# An antibody Fv against a winged helix domain

The target is a winged helix DNA-binding domain-containing protein, possibly just one domain of it. The site spans one face of a helix and the neighboring β-strands.

Target sequence: MIEAFQNINKAFESKVRLGIMAVLMVNEEADFNFLKEQLSLTDGNLASHTRALEELGYIECSKGFVGRKPRTVFRATKQGREAFKSHIEALENFLKST

Starting Fv: VH: QVQLQESGPGLVKPSETLSLTCTVSGGSISSVFYIWGWIRQPPGKGLEWIGSIDHSGSTYYNPSLKSRVTISVDTSKNQFSLKMNSMTAADTAVYYCARIHIVTYYATGGKESARIDYWGQGTLVTVSS VL: QSALTQPPSVSGAPGQRVAISCTGSSANLGGGYAAHWYQQLPRTAPKLLIYGNKRQPSGVPDRFSGSQSGTSASLVITGLQPEDEADYFCQSDEGSAYRVVFGTGTKVTVL

In silico complex, binder last:
Amino acid sequence: MIEAFQNINKAFESKVRLGIMAVLMVNEEADFNFLKEQLSLTDGNLASHTRALEELGYIECSKGFVGRKPRTVFRATKQGREAFKSHIEALENFLKST
Amino acid sequence: QVQLQESGPGLVKPSETLSLTCTVSGGSISSVFYIWGWIRQPPGKGLEWIGSIDHSGSTYYNPSLKSRVTISVDTSKNQFSLKMNSMTAADTAVYYCARIHIVTYYATGGKESARIDYWGQGTLVTVSS
Amino acid sequence: QSALTQPPSVSGAPGQRVAISCTGSSANLGGGYAAHWYQQLPRTAPKLLIYGNKRQPSGVPDRFSGSQSGTSASLVITGLQPEDEADYFCQSDEGSAYRVVFGTGTKVTVL
Repeated sequence: MIEAFQNINKAFESKVRLGIMAVLMVNEEADFNFLKEQLSLTDGNLASHTRALEELGYIECSKGFVGRKPRTVFRATKQGREAFKSHIEALENFLKST
Repeated sequence: QVQLQESGPGLVKPSETLSLTCTVSGGSISSVFYIWGWIRQPPGKGLEWIGSIDHSGSTYYNPSLKSRVTISVDTSKNQFSLKMNSMTAADTAVYYCARIHIVTYYATGGKESARIDYWGQGTLVTVSS
Repeated sequence: QSALTQPPSVSGAPGQRVAISCTGSSANLGGGYAAHWYQQLPRTAPKLLIYGNKRQPSGVPDRFSGSQSGTSASLVITGLQPEDEADYFCQSDEGSAYRVVFGTGTKVTVL
């Protein structure tokens, strides 16, 4: 139990970061407004968590456009998808040890 | 799966204009998330970026080639094209089209950086009389 | 105009480690622009190998790794295999993401 618990990814202790990754596992890409609406977040909260995930290498922040105006688009990276899957496996193992 | 395919003549006479087309399949050239580039490689040598075009038709050129290069897009055919004037033997190269992604990496200082995530197979263009 | 400088060649025996340097300037790598690496197998188009200094696309073996510090970037291949014999190019941006610059290229030979 203690060893399985310690294998849980600390980055996903935040429900917001977990939720962002879950949306990006299902959708190939998502823009800022889509994530904000899906997760019912404020602009500042979403921006803080997407920056944290990008700094970890779990998502990619790229440039898109609406007309001539740039907008931010997010995708999960290989590392991010692997980290999310490992997190789900760690939770399953933790539950089995209880 | 996005695929890029170059087409055009393999032989061009000196002083004439090269005209190449890149056909995009498995994705849209109108995508607001990518820009589209041309890159060349002389036989046995390195890679040289020629220029790029975005979804709105704005173009960006290598300064050393800018005076003789035009890149254009045809959204109805899902294609973009390269014209290069005044070809010489030094312009003999494999020409690649490419999809380019502009990405911000906060871990490296937050600068926008270009990444080439898909390349065409390349087409050899020989400049010879 | 500004090239990223790479050694013309490096070699190693199977299983060994090789490293490829990419030396730039304050206008590119030293300005906070990322390094990307491309592998070009003989008679093929380049393929993205490492992006964002150190990140791997899907399908790239873990034995390929990248780093960046100051005005330089490095590609490391551990556990060198015969199929790694190829040309390797670094790439960055010169003052803007809308001006792409390539390294001079490195041929990796597997002995």

All structures here are computed, and every verdict rests on a prediction rather than a measured affinity. Antibody residues carry HC or LC for heavy or light chain, and unlabelled residues are the target's. Numbering is sequential along each chain.

At the start, CDR-H3 pairs backbone to backbone with the strand at Cys61 and Lys63, and reaches the helix at Arg51 and Glu54. CDR-H1 meets Phe65 and Arg75, while the light chain contacts Glu54 and Lys63.

## CDR-H3 and the Arg75 flank

The first variant combines HC p.Thr104Ser and HC p.Tyr106His in CDR-H3. HC Thr104 makes a backbone hydrogen bond with Cys61, and HC Tyr106 lies against Arg51, Glu54 and Cys61, its backbone bonding to Glu54. Predicted binding is sharply reduced, and the model cannot place the antibody reliably. Serine is a weaker strand former and histidine offers less surface, so either could be responsible.

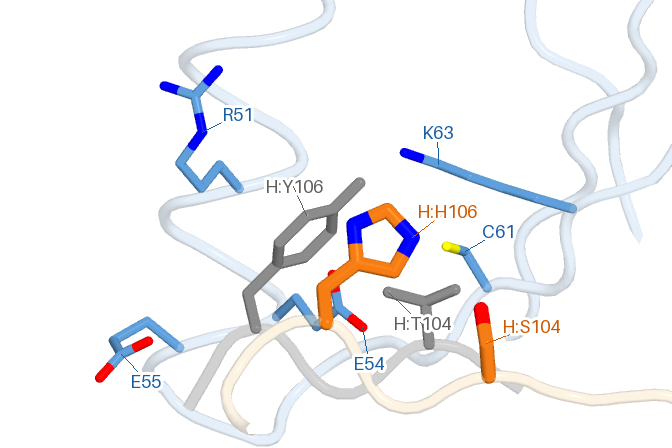
HC p.Thr104Ser and HC p.Tyr106His near Arg51, Glu54 and Cys61, with old side chains gray, new ones orange and target residues blue. Dashes in these pictures mark polar contacts in a single prediction; only those that persist from model to model count as bonds in the text.

In CDR-H1, HC p.Tyr34Ile replaces a residue that hydrogen-bonds to Arg75. This is predicted to impair binding, and no dependable pose emerges. A branched, wholly nonpolar side chain may be a poor neighbor for the charged guanidinium group.

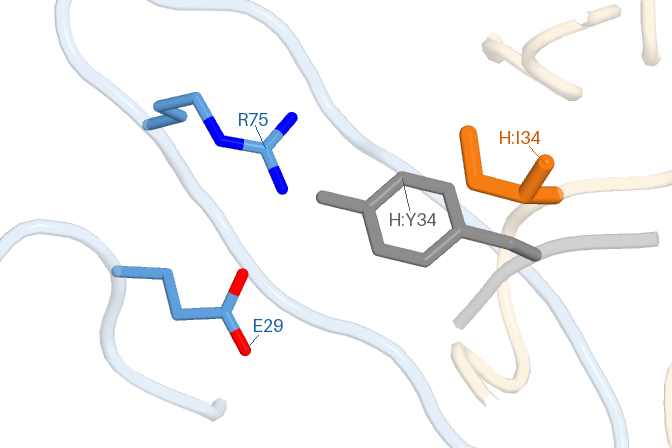
HC p.Tyr34Ile, with Glu29 and Arg75.

HC p.Tyr34Arg changes the same partner of Arg75, together with HC p.Ile102Arg in CDR-H3, where the isoleucine rests against Lys63 and pairs with its backbone. The combination is computed to be strongly unfavorable. The pose is uncertain, but both arginines would sit near positive target residues, which suggests repulsion.

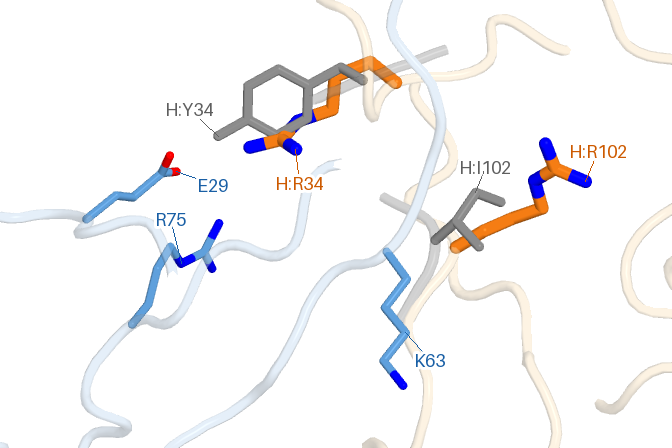
HC p.Tyr34Arg and HC p.Ile102Arg, with Glu29, Lys63 and Arg75.

Taken alone, HC p.Ile102Arg again replaces the side chain lying along Lys63. The variant is less likely to bind, by the model, and its placement is unresolved. Isoleucine probably suits both the strand conformation and the lysine's aliphatic stem. The loss is smaller than for the pair, so HC Arg34 seems to have added its own cost.

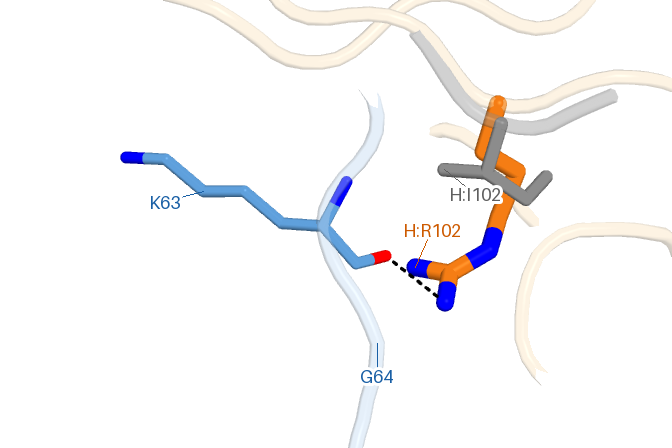
HC p.Ile102Arg beside Lys63 and Gly64.

Further along CDR-H3 come HC p.Val103Thr and HC p.Tyr105Lys. The valine packs against Glu60, while the tyrosine only grazes Glu54 and Glu60. Predicted binding is reduced, with no trustworthy complex to inspect. A lysine near two glutamates looks attractive, but any benefit may be outweighed by lost nonpolar surface or an altered loop shape.

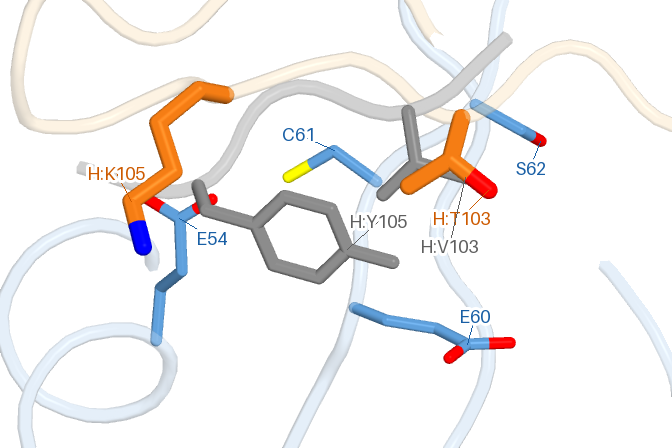
HC p.Val103Thr and HC p.Tyr105Lys, with Glu54, Glu60, Cys61 and Ser62.

## The helix around Glu54

LC p.Arg55Asn, in CDR-L2, removes an arginine that forms a salt bridge with Glu54 and a hydrogen bond to its backbone. The substitution is predicted to impair binding severely, leaving the pose in doubt. Short, neutral asparagine probably loses these interactions without offering much packing in exchange.

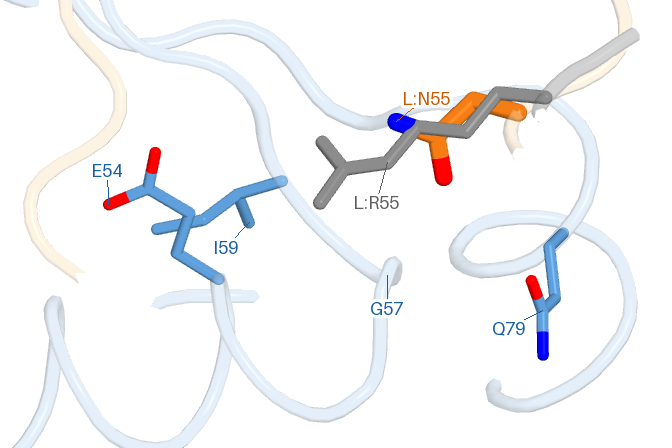
LC p.Arg55Asn, with Glu54, Gly57, Ile59 and Gln79.

The next variant pairs HC p.Tyr106Ile with the framework substitution LC p.Tyr51Leu. HC Tyr106 covers Arg51, Glu54 and Cys61, whereas LC Tyr51 merely brushes Glu60 and Thr77. The pair is computed to be unfavorable and yields no convincing arrangement. Losing the broad ring against the helix is a plausible cause, though the framework change could contribute.

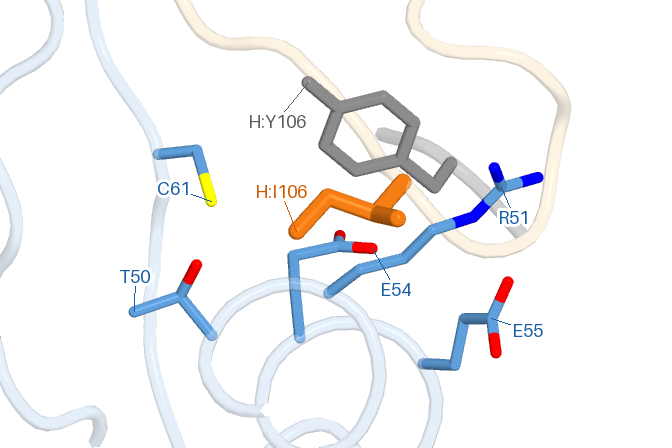
HC p.Tyr106Ile laid onto the earlier design's pose, with Arg51, Glu54, Glu55 and Cys61.

HC p.Tyr106Arg changes only the ring that spans Arg51, Glu54 and Cys61. Predicted binding is reduced here too, without a settled pose. Arginine could pair with Glu54 but would also approach Arg51. Taken with the histidine and isoleucine variants, this suggests that a large, neutral aromatic face suits the patch.

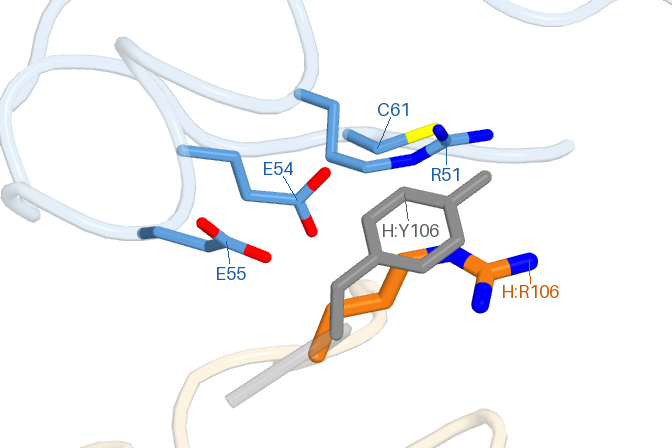
HC p.Tyr106Arg, with Arg51, Glu54, Glu55 and Cys61.

With HC p.Tyr105Asn and LC p.Arg55Tyr, a marginal contact with Glu54 and Glu60 changes along with the salt bridge to Glu54. By the model, this variant is less likely to bind, and its contacts cannot be read reliably. An uncompensated loss of the charge pair may explain it, although the HC substitution is not tested separately.

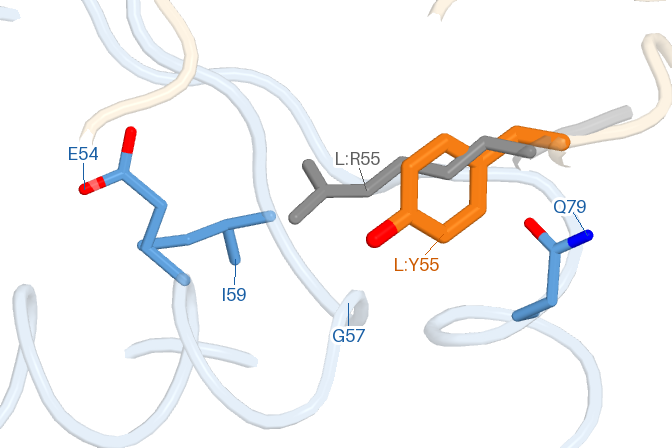
LC p.Arg55Tyr, with Glu54, Gly57, Ile59 and Gln79.

## Along the strand from Cys61 to Val66

HC p.Val32Ile lengthens a CDR-H1 residue that leans on Phe65 and pairs with its backbone. Predicted binding is essentially unchanged. The isoleucine contacts Val66 instead, apparently trading one set of interactions for another of similar value, and the valine stays.

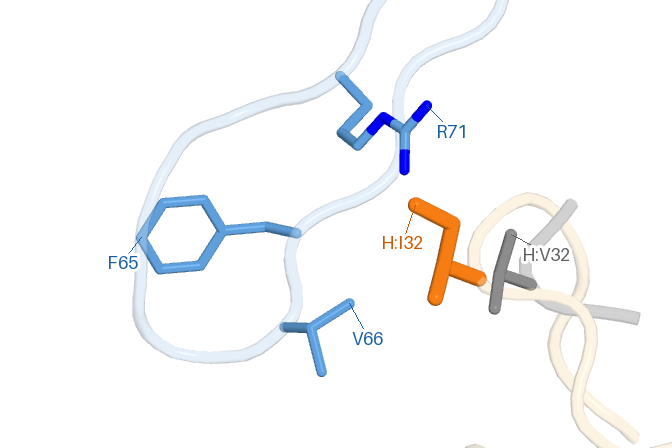
HC p.Val32Ile, with Phe65, Val66 and Arg71.

HC p.Thr104Trp, at the residue backbone-bonded to Cys61, comes with LC p.Arg55Leu, at the salt bridge to Glu54. The pair is computed to be about neutral. The tryptophan keeps the backbone bond and spreads over Cys61, Ser62, Lys63 and Thr72, while the leucine meets Gly57 and Gln79.

Elsewhere, LC Asp62 gains a salt bridge with Lys78 and the HC Ala107 backbone bonds to Glu54, but packing is lost between HC His55 and Phe65, HC Val103 and Glu60, and HC Tyr106 and Cys61. The arginine thus appears replaceable when other contacts compensate. Neither substitution is carried forward, and the starting Fv remains the best design so far.

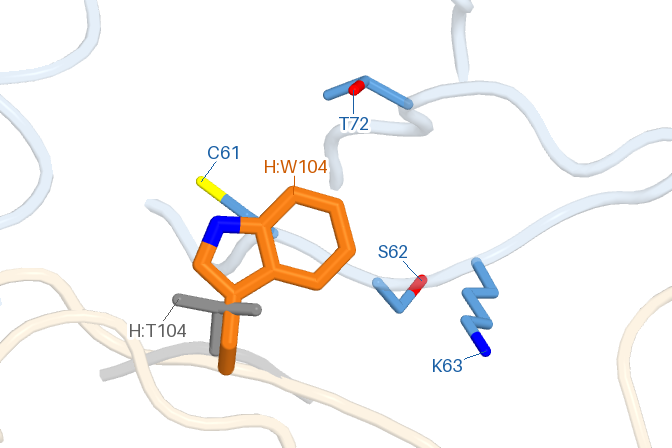
HC p.Thr104Trp, with Cys61, Ser62, Lys63 and Thr72.

## The surface around Val73 and Phe65

HC p.Phe33Val in CDR-H1 is combined with HC p.Ala107Tyr in CDR-H3. The phenylalanine contacts Glu29, Gly64 and Val73, and the alanine just skims Glu54 and Glu55. Predicted binding is greatly improved, making this the best design so far. The valine retains only Val73, and the tyrosine hardly reaches Glu54, so the contacts do not explain the gain. A smaller side chain may let CDR-H1 settle better, but neither substitution can be credited alone.

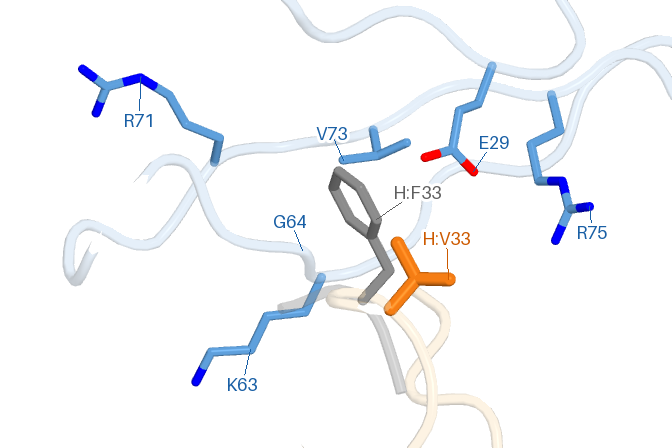
HC p.Phe33Val, with Glu29, Gly64, Val73 and Arg75.

On that background, LC p.Tyr98Phe in CDR-L3 removes the hydroxyl from a residue that hydrogen-bonds to Lys63. It is predicted to improve binding and is kept. The ring now packs against Lys63 and Phe65. HC Ile35 also gains contact with Phe65 and HC Val33 with Ser62, while HC Val32 shifts its packing from Phe65 to Val66. Nonpolar contact around Phe65 seems to be worth more here than the hydrogen bond.

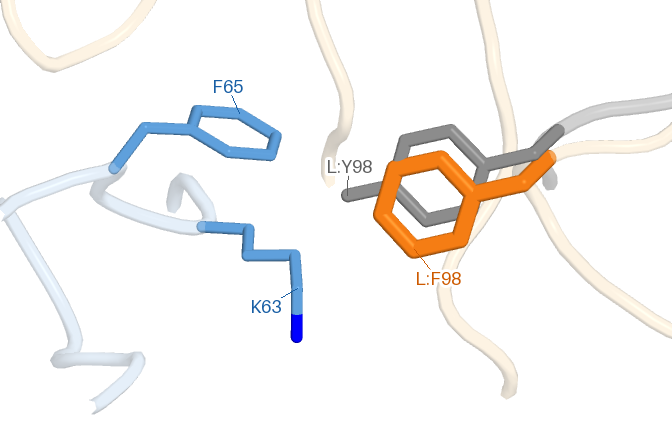
LC p.Tyr98Phe, with Lys63 and Phe65.

HC p.Tyr34Asp and the CDR-H2 substitution HC p.His55Met follow together. In the best design so far, the tyrosine both packs against and hydrogen-bonds to Arg75, and the histidine bonds to the Phe65 backbone. The variant is more likely to bind, by the model, and both substitutions are retained.

The aspartate has no persistent target contact, and the methionine scarcely meets Phe65. HC Ser31 gains a hydrogen bond to Glu29 and HC Val103 packs against Glu60, while HC His101 leaves Ser62 and HC Tyr106 leaves Cys61. Negative charge near Arg75 might help, which would fit the poorer isoleucine and arginine variants, but no salt bridge is seen and the cause remains open.

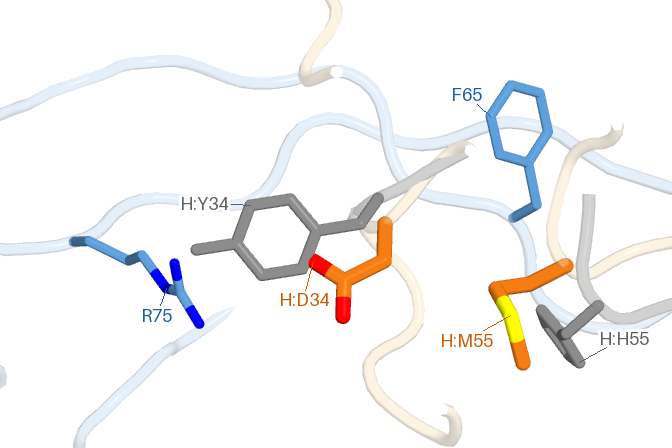
HC p.Tyr34Asp and HC p.His55Met, with Phe65 and Arg75.

HC p.Asp54Asn neutralizes a CDR-H2 residue lying against Phe65, while HC p.Tyr107Arg replaces a ring at the fringe of Glu54. Predicted binding is about the same, and neither is adopted. The asparagine keeps the Phe65 contact and the arginine packs against Glu55, but hydrogen bonds from HC Ser31 to Glu29 and from LC Arg55 to the Glu55 backbone disappear. The gain and losses may cancel.

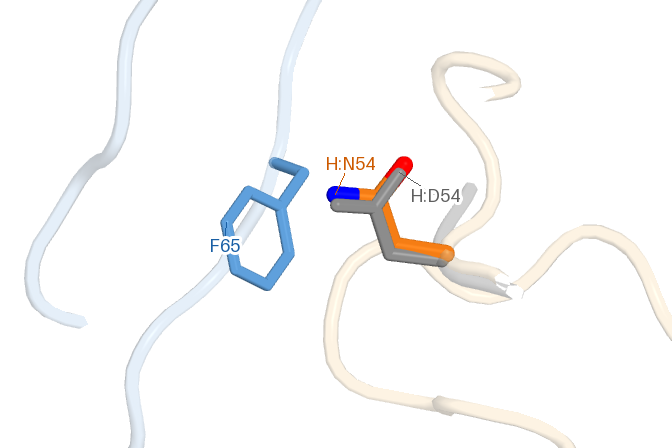
HC p.Asp54Asn beside Phe65.

HC p.Val33Phe restores the original ring where valine contacts Ser62 and Val73, and LC p.Phe98Ser removes the ring lying on Lys63 and Phe65. Together they are computed to be highly unfavorable. The phenylalanine touches Glu29 and Val73, and the serine makes no lasting contact. HC Ser31 loses Glu29, HC Val32 loses Val66 and HC Ile35 loses Phe65, despite new packing of HC Ser56 on Phe65 and HC Tyr107 on Glu54. The nonpolar cluster around Phe65 probably loosens, though either substitution could drive this.

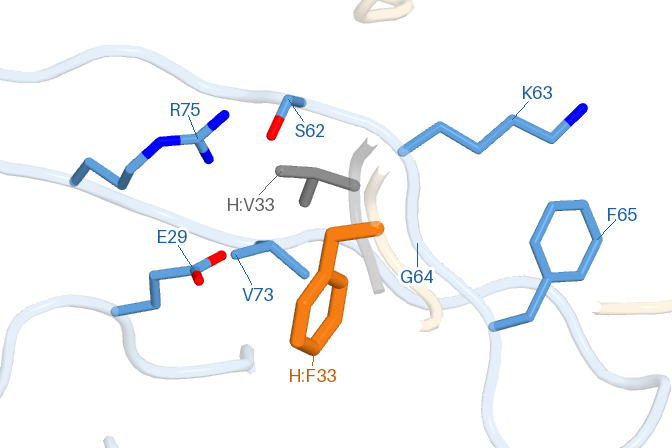
HC p.Val33Phe, with Glu29, Ser62, Phe65 and Val73.

## The interface as a whole

The best design overall carries HC p.Phe33Val, HC p.Tyr34Asp, HC p.His55Met, HC p.Ala107Tyr and LC p.Tyr98Phe. Its predicted binding is greatly improved over the start, and its interface is modelled with confidence, although HC Arg99 sits close to the like-charged Arg75.

Its sequence: VH: QVQLQESGPGLVKPSETLSLTCTVSGGSISSVVDIWGWIRQPPGKGLEWIGSIDMSGSTYYNPSLKSRVTISVDTSKNQFSLKMNSMTAADTAVYYCARIHIVTYYYTGGKESARIDYWGQGTLVTVSS VL: QSALTQPPSVSGAPGQRVAISCTGSSANLGGGYAAHWYQQLPRTAPKLLIYGNKRQPSGVPDRFSGSQSGTSASLVITGLQPEDEADYFCQSDEGSAFRVVFGTGTKVTVL

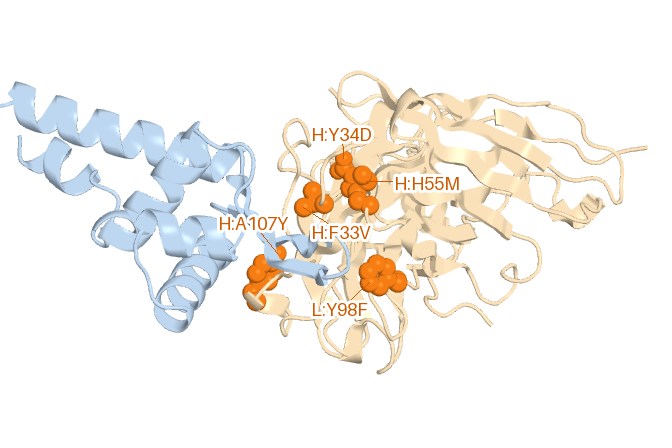
The whole final complex, with the target pale blue, the antibody pale orange and side chains that differ from the start as orange spheres.

The predictions favor a binder that pairs with the target's strand backbone, through HC Thr104 at Cys61, HC Ile102 at Lys63 and HC Val32 at Phe65, all β-branched residues. They favor nonpolar packing around Phe65 from LC Phe98 and HC Ile35, and the aromatic HC Tyr106 against the helix. Complementary charges complete the interface: HC Glu112 with Lys63, HC Arg115 with Glu60, and LC Arg55 with Glu54. A compact HC Val33 by Val73 and an acidic HC Asp34 also belong to the favored design, though each is supported only in combination.

The predictions argue against arginine at HC 34 or HC 102, isoleucine at HC 34, replacing the tyrosine at HC 106, and giving up the Glu54 salt bridge without compensation. They also disfavor combining a bulky ring at HC 33 with a small polar residue at LC 98.